Researcher: The target is a hemerythrin-like domain-containing protein from Pseudoduganella: MEQQCLPADMVLGEPTLDTAHGKTFAALVNTLALPEDQFMAAYGDVVDGIETDFRYEEQLMESFQCPDAALHRAQHARMLAGLHHAESALMQGDADPAHRALRALVDWLPFHIVTQDRHLLRMVRQGNGAAPVPAY

The starting antibody Fv, numbered sequentially along each chain, is: VH: EVQLVESGGGLVQPGGSLRLSCAASGFTDIFQYDHWVRQAPGKGLEWVASIYPFLGGIYYADSVKGRFTISADTSKNTAYLQMNSLRAEDTAVYYCARDKSSHYFAYWGQGTLVTVSS VL: DIQMTQSPSSLSASVGDRVTITCRASQSVYQFLAWYQQKPGKAPKLLIYSASRLQSGVPSRFSGSRSGTDFTLTISSLQPEDFATYYCQQLLSSPYTFGQGTKVEIK

Modeller: All structures and binding outcomes here are computed rather than measured.

Researcher: Assume heavy F27P and F31L are introduced in CDR-H1. Is binding predicted to drop?

Modeller: No, it's predicted to rise, and this design becomes the incumbent. Heavy F27 only grazes the target, and proline makes no lasting contact. Heavy L31 keeps the phenylalanine's contacts with target G82 and R100, but trades M79, A101 and A104 for H85 and P97. Heavy D29 and I30 also reach target H85. The smaller leucine may let the loop settle closer, though this design cannot separate the two substitutions.

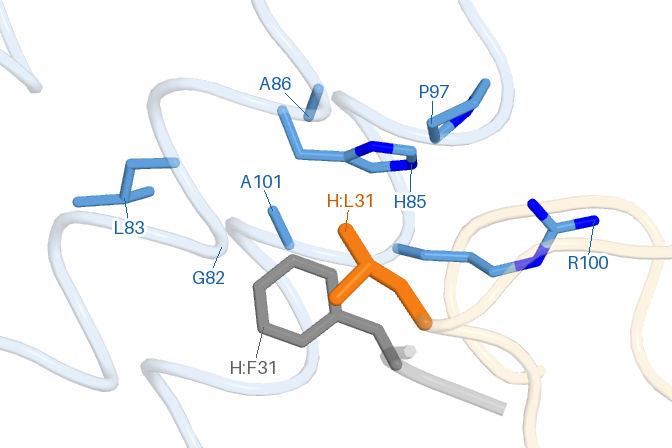
Heavy F31L near target G82, H85, P97 and R100, with the old side chain gray, the new one orange and target residues blue. The close-ups each come from a single predicted structure, whose polar contacts are dashed; the discussion ignores those that don't recur across predictions.

Researcher: Following heavy G57I in CDR-H2, how does the binder compare with the incumbent?

Modeller: It is predicted to bind far worse. The glycine has no stable target contact, and the isoleucine design cannot be placed reliably, so the contacts don't explain the loss.

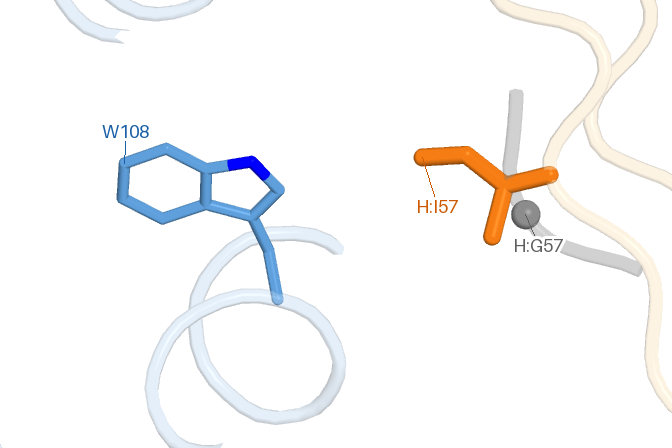
Heavy G57I near target W108, with the variant laid onto the earlier design's pose.

Researcher: Say we engineer heavy K100R and S101Y into CDR-H3. Gain, loss, or no real change?

Modeller: No real change in predicted binding, so the incumbent stays. Arginine preserves the lysine's salt bridge to target D96, while the backbone hydrogen bond to target R100 passes to heavy D99. Tyrosine only brushes target D96 and H99, whereas serine rests against D96. Either positive side chain seems to serve, and the ring apparently adds little.

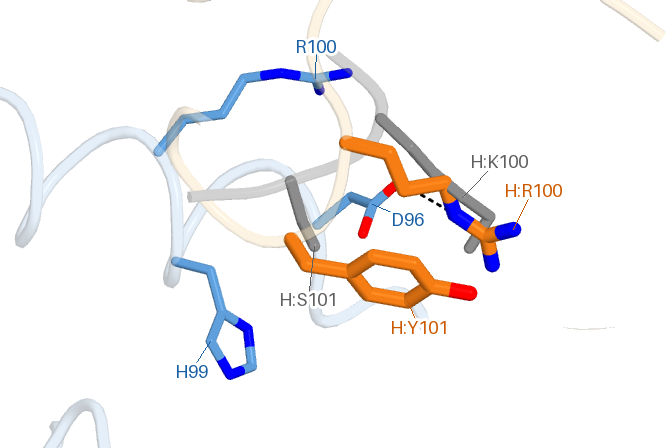
Heavy K100R and S101Y beside target D96, H99 and R100.

Researcher: Could you check whether heavy D29N with S101A gives the target a stronger partner than the incumbent?

Modeller: No, a far weaker one is predicted. Heavy D29 forms a salt bridge with target R100, hydrogen-bonds to H85 and touches P97, while asparagine merely lies against R100. Alanine keeps the serine's contact with target D96. That points to the lost negative charge, although neither substitution is tested alone.

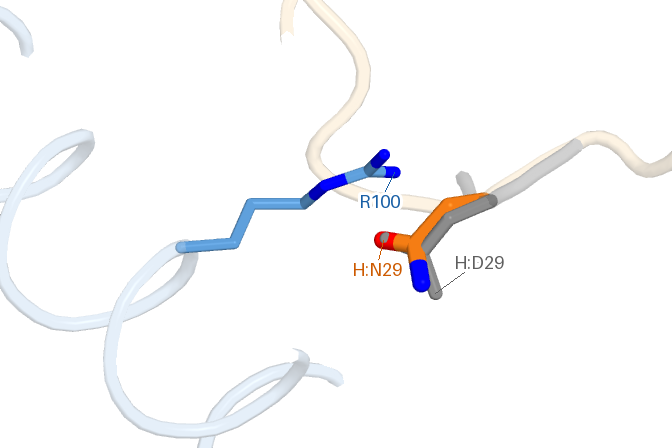
Heavy D29N beside target R100, with the old binder laid onto the new pose.

Researcher: Assume heavy G57I is introduced together with light Y96W in CDR-L3. Is binding predicted to drop?

Modeller: No, it's predicted to rise, and both are carried forward. Heavy I57 now lies against target W108, a contact glycine lacks. Light Y96 hydrogen-bonds to target D107, whereas tryptophan only skims R103 and D107. Since heavy G57I alone fares badly, the tryptophan makes the difference in this pairing, though its sparse contacts don't show why.

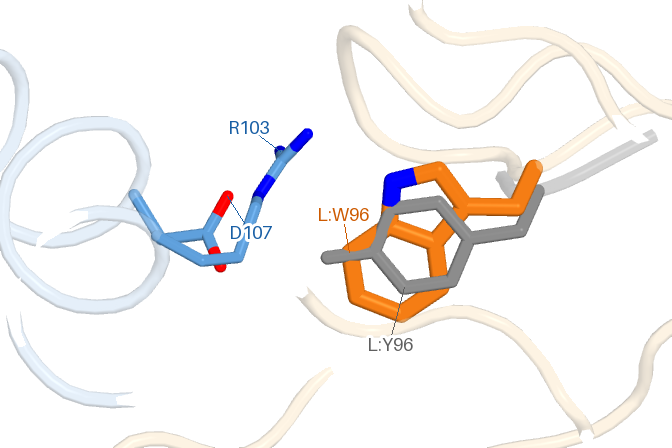
Light Y96W beside target R103 and D107.

Researcher: Following light Y30F and F32V in CDR-L1, how does binding compare?

Modeller: It is predicted to be far worse than the incumbent's, with no dependable pose. Light Y30 normally covers target E2, Q4, F25 and V29, and light F32 meets V29 and L32. Valine may be too short for that hydrophobic patch, or the tyrosine hydroxyl may matter at its polar edge.

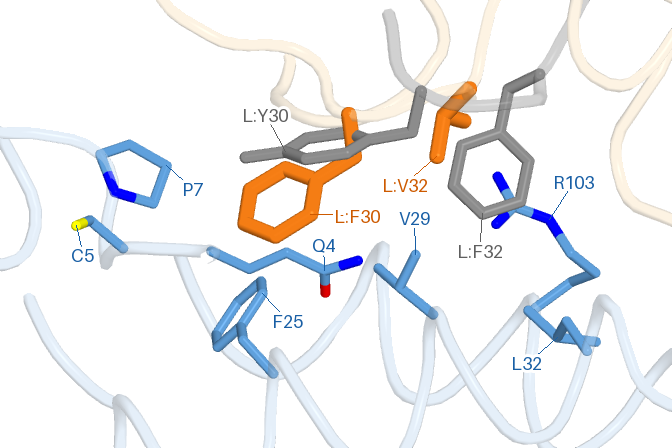
Light Y30F and F32V near target Q4, F25, V29 and L32.

Researcher: Say we put in heavy D29Y and K100P. Gain, loss, or no real change?

Modeller: A large predicted loss, and the binder's placement becomes uncertain. The substitutions remove the charges that pair heavy D29 with target R100 and heavy K100 with target D96. Proline also restricts the backbone and could distort CDR-H3. Either substitution might be responsible.

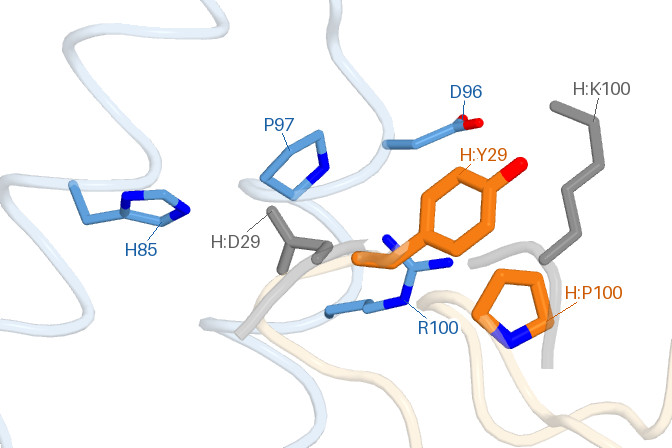
Heavy D29Y and K100P near target H85, D96 and R100, with the variant laid onto the earlier design's pose.

Researcher: Could you check whether heavy L31N with L55R makes a stronger partner?

Modeller: No, it is expected to be much weaker, and no pose is trustworthy. In the incumbent, heavy L31 sits against target G82, H85, P97, R100 and A101, and heavy L55 against R78, M79 and W108. Burying polar groups there is probably costly, and the new arginine may also be repelled by target R78.

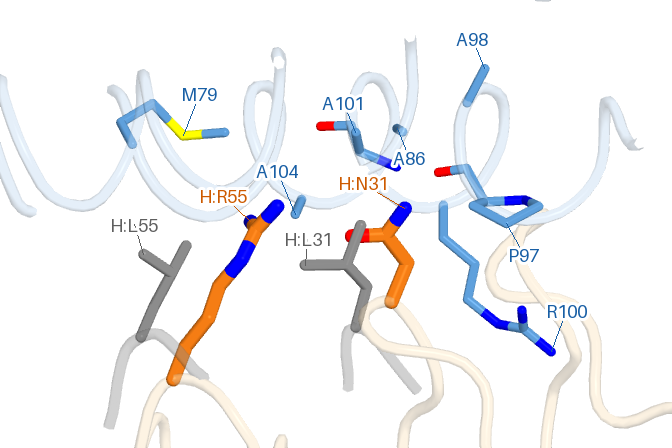
Heavy L31N and L55R near target M79, P97, R100 and A101, with the variant laid onto the earlier design's pose.

Researcher: Assume heavy F54Y and light F32Q are introduced. Is binding predicted to drop?

Modeller: Yes, it's predicted to drop sharply, leaving no reliable pose. Heavy F54 lies over target R78, A81 and G82, where an added hydroxyl may lack room or a partner. Glutamine at light 32 puts a polar amide where a ring meets hydrophobic target V29 and L32. Either could spoil the fit.

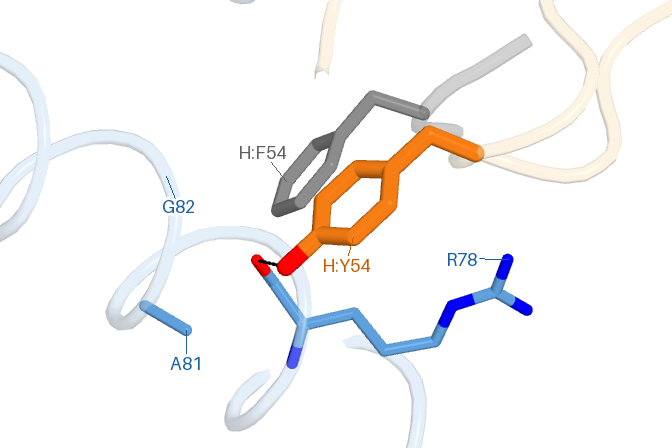
Heavy F54Y beside target R78, A81 and G82.

Researcher: Following heavy Y33L in CDR-H1, how does the design compare with the incumbent?

Modeller: Its modelled binding is far worse. The tyrosine hydrogen-bonds to target D107, which leucine's side chain cannot do; it only grazes target R100. The binder shifts, and although heavy Y59 picks up a hydrogen bond to D107, heavy D29 loses its salt bridge and heavy F54 its packing against target R78. The tyrosine seems to help position this design.

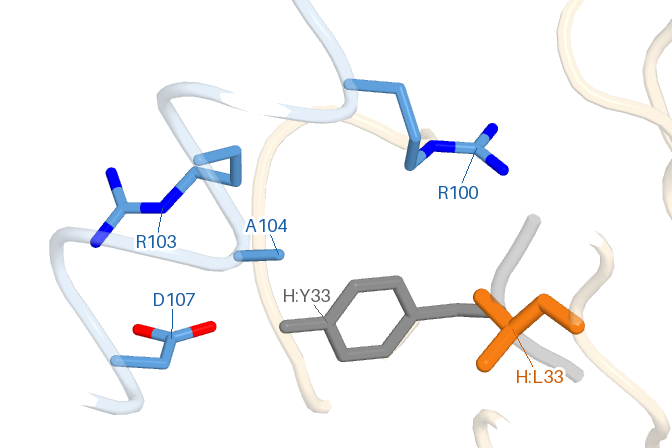
Heavy Y33L near target R100, A104 and D107.

Researcher: Say we engineer in heavy I57L. Gain, loss, or no real change?

Modeller: A predicted gain, making this the incumbent. Leucine keeps the isoleucine's contact with target W108 and also reaches D107. Branching farther from the backbone may suit this spot better. Elsewhere, heavy L31 exchanges packing against target R100 and A101 for contact with A86 and a backbone hydrogen bond to R100, while heavy D99 loses a salt bridge to that arginine.

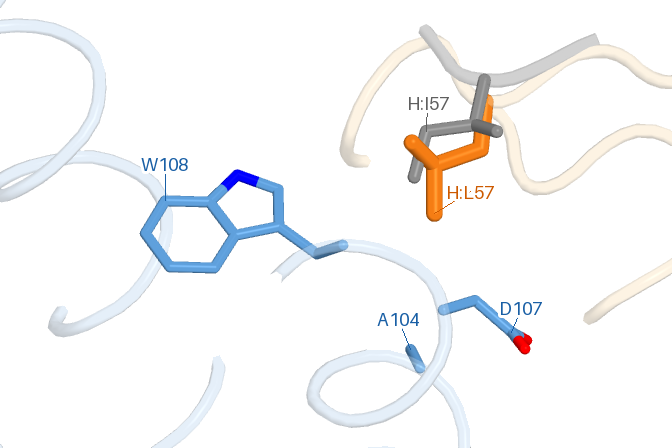
Heavy I57L beside target A104, D107 and W108.

Researcher: Could you check whether heavy Y33L with light Q31Y gives the target a stronger partner?

Modeller: No, a roughly equivalent one is predicted, so neither is kept. Heavy 33 again loses its hydrogen bond to target D107, and this time heavy Y52 supplies one. Light Y31 retains the glutamine's hydrogen bond to the target V29 backbone, adds one to the A33 backbone, and spreads over V29, L32 and A33. That may offset the leucine's cost, although heavy 57 has also changed since Y33L was tried alone.

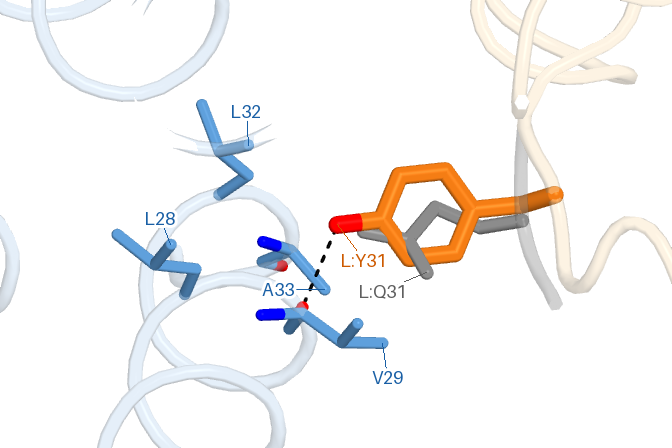
Light Q31Y beside target V29, L32 and A33.

Researcher: Assume heavy F54I and light L91I are introduced. Is binding predicted to drop?

Modeller: Yes, a steep drop is predicted. Heavy I54 scarcely reaches target R78, giving up the phenylalanine's backbone hydrogen bond there and its packing across R78, A81 and G82. Light 91 keeps its backbone hydrogen bond to target R103, so the missing ring is the likelier cause. Alanine and glycine leave a flat stretch of helix that a ring can cover well.

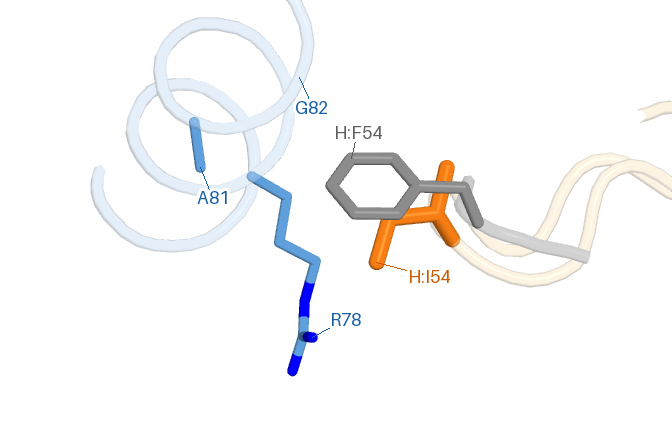
Heavy F54I beside target R78, A81 and G82.

Researcher: Following heavy L31F, how does the binder compare with the incumbent?

Modeller: It is predicted to bind far worse. Phenylalanine keeps target G82 and H85 and packs against P97, R100 and A101, but lacks the leucine's A86 contact and backbone hydrogen bond to R100. Heavy D99 regains its salt bridge, yet heavy D29 loses target H85 and P97, and heavy Y33 loses A104. The ring may displace its neighbours, which suggests leucine contributes to the earlier gain alongside heavy F27P.

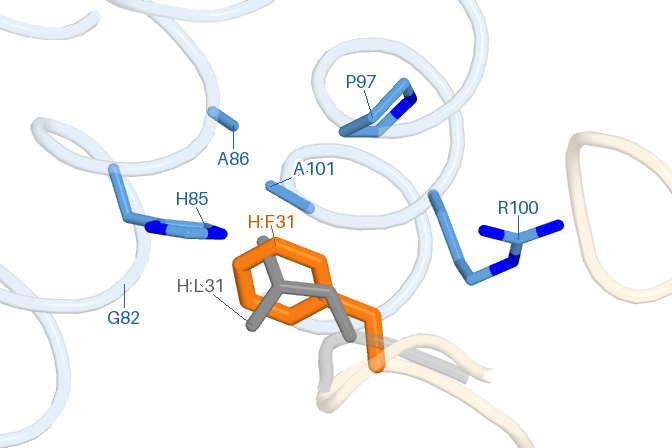
Heavy L31F near target G82, H85, A86, P97 and R100.

Researcher: Which design is best overall?

Modeller: The one carrying heavy F27P, F31L and G57L with light Y96W, predicted to bind far better than the start and with a confidently modelled interface: VH: EVQLVESGGGLVQPGGSLRLSCAASGPTDILQYDHWVRQAPGKGLEWVASIYPFLGLIYYADSVKGRFTISADTSKNTAYLQMNSLRAEDTAVYYCARDKSSHYFAYWGQGTLVTVSS VL: DIQMTQSPSSLSASVGDRVTITCRASQSVYQFLAWYQQKPGKAPKLLIYSASRLQSGVPSRFSGSRSGTDFTLTISSLQPEDFATYYCQQLLSSPWTFGQGTKVEIK

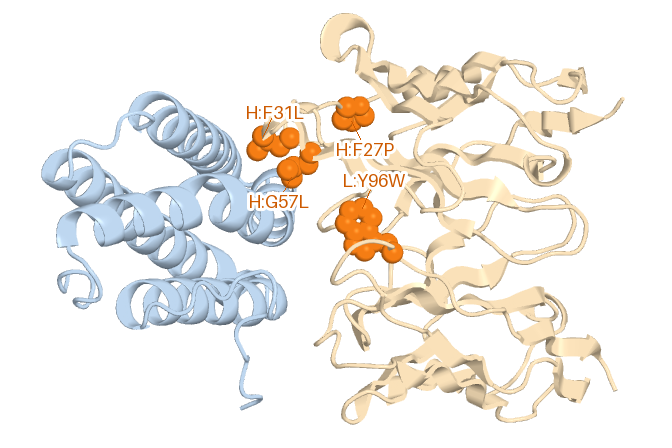
The whole final complex, with the target pale blue, the binder pale orange and side chains that differ from the start as orange spheres.

Researcher: What does this target want from a binder?

Modeller: The predictions favor closely fitted hydrophobic side chains along its helices: leucine at heavy 31 against target G82, H85 and A86, phenylalanine at heavy 54 over R78 and A81, and leucines at heavy 55 and 57 by W108, in the company of light W96. Aromatic light Y30 and F32 cover the patch around target V29.

Around these, they favor aspartate at heavy 29 near target H85 and R100, a positive charge at heavy 100 for target D96, and tyrosine at heavy 33 for target D107, whose loss appears tolerable only with changes elsewhere.

They argue against phenylalanine at heavy 31. On the less certain evidence of paired substitutions, they also discourage removing the charges at heavy 29 and 100, putting polar side chains at heavy 31 and 55, and altering the rings at heavy 54 or light 30 and 32.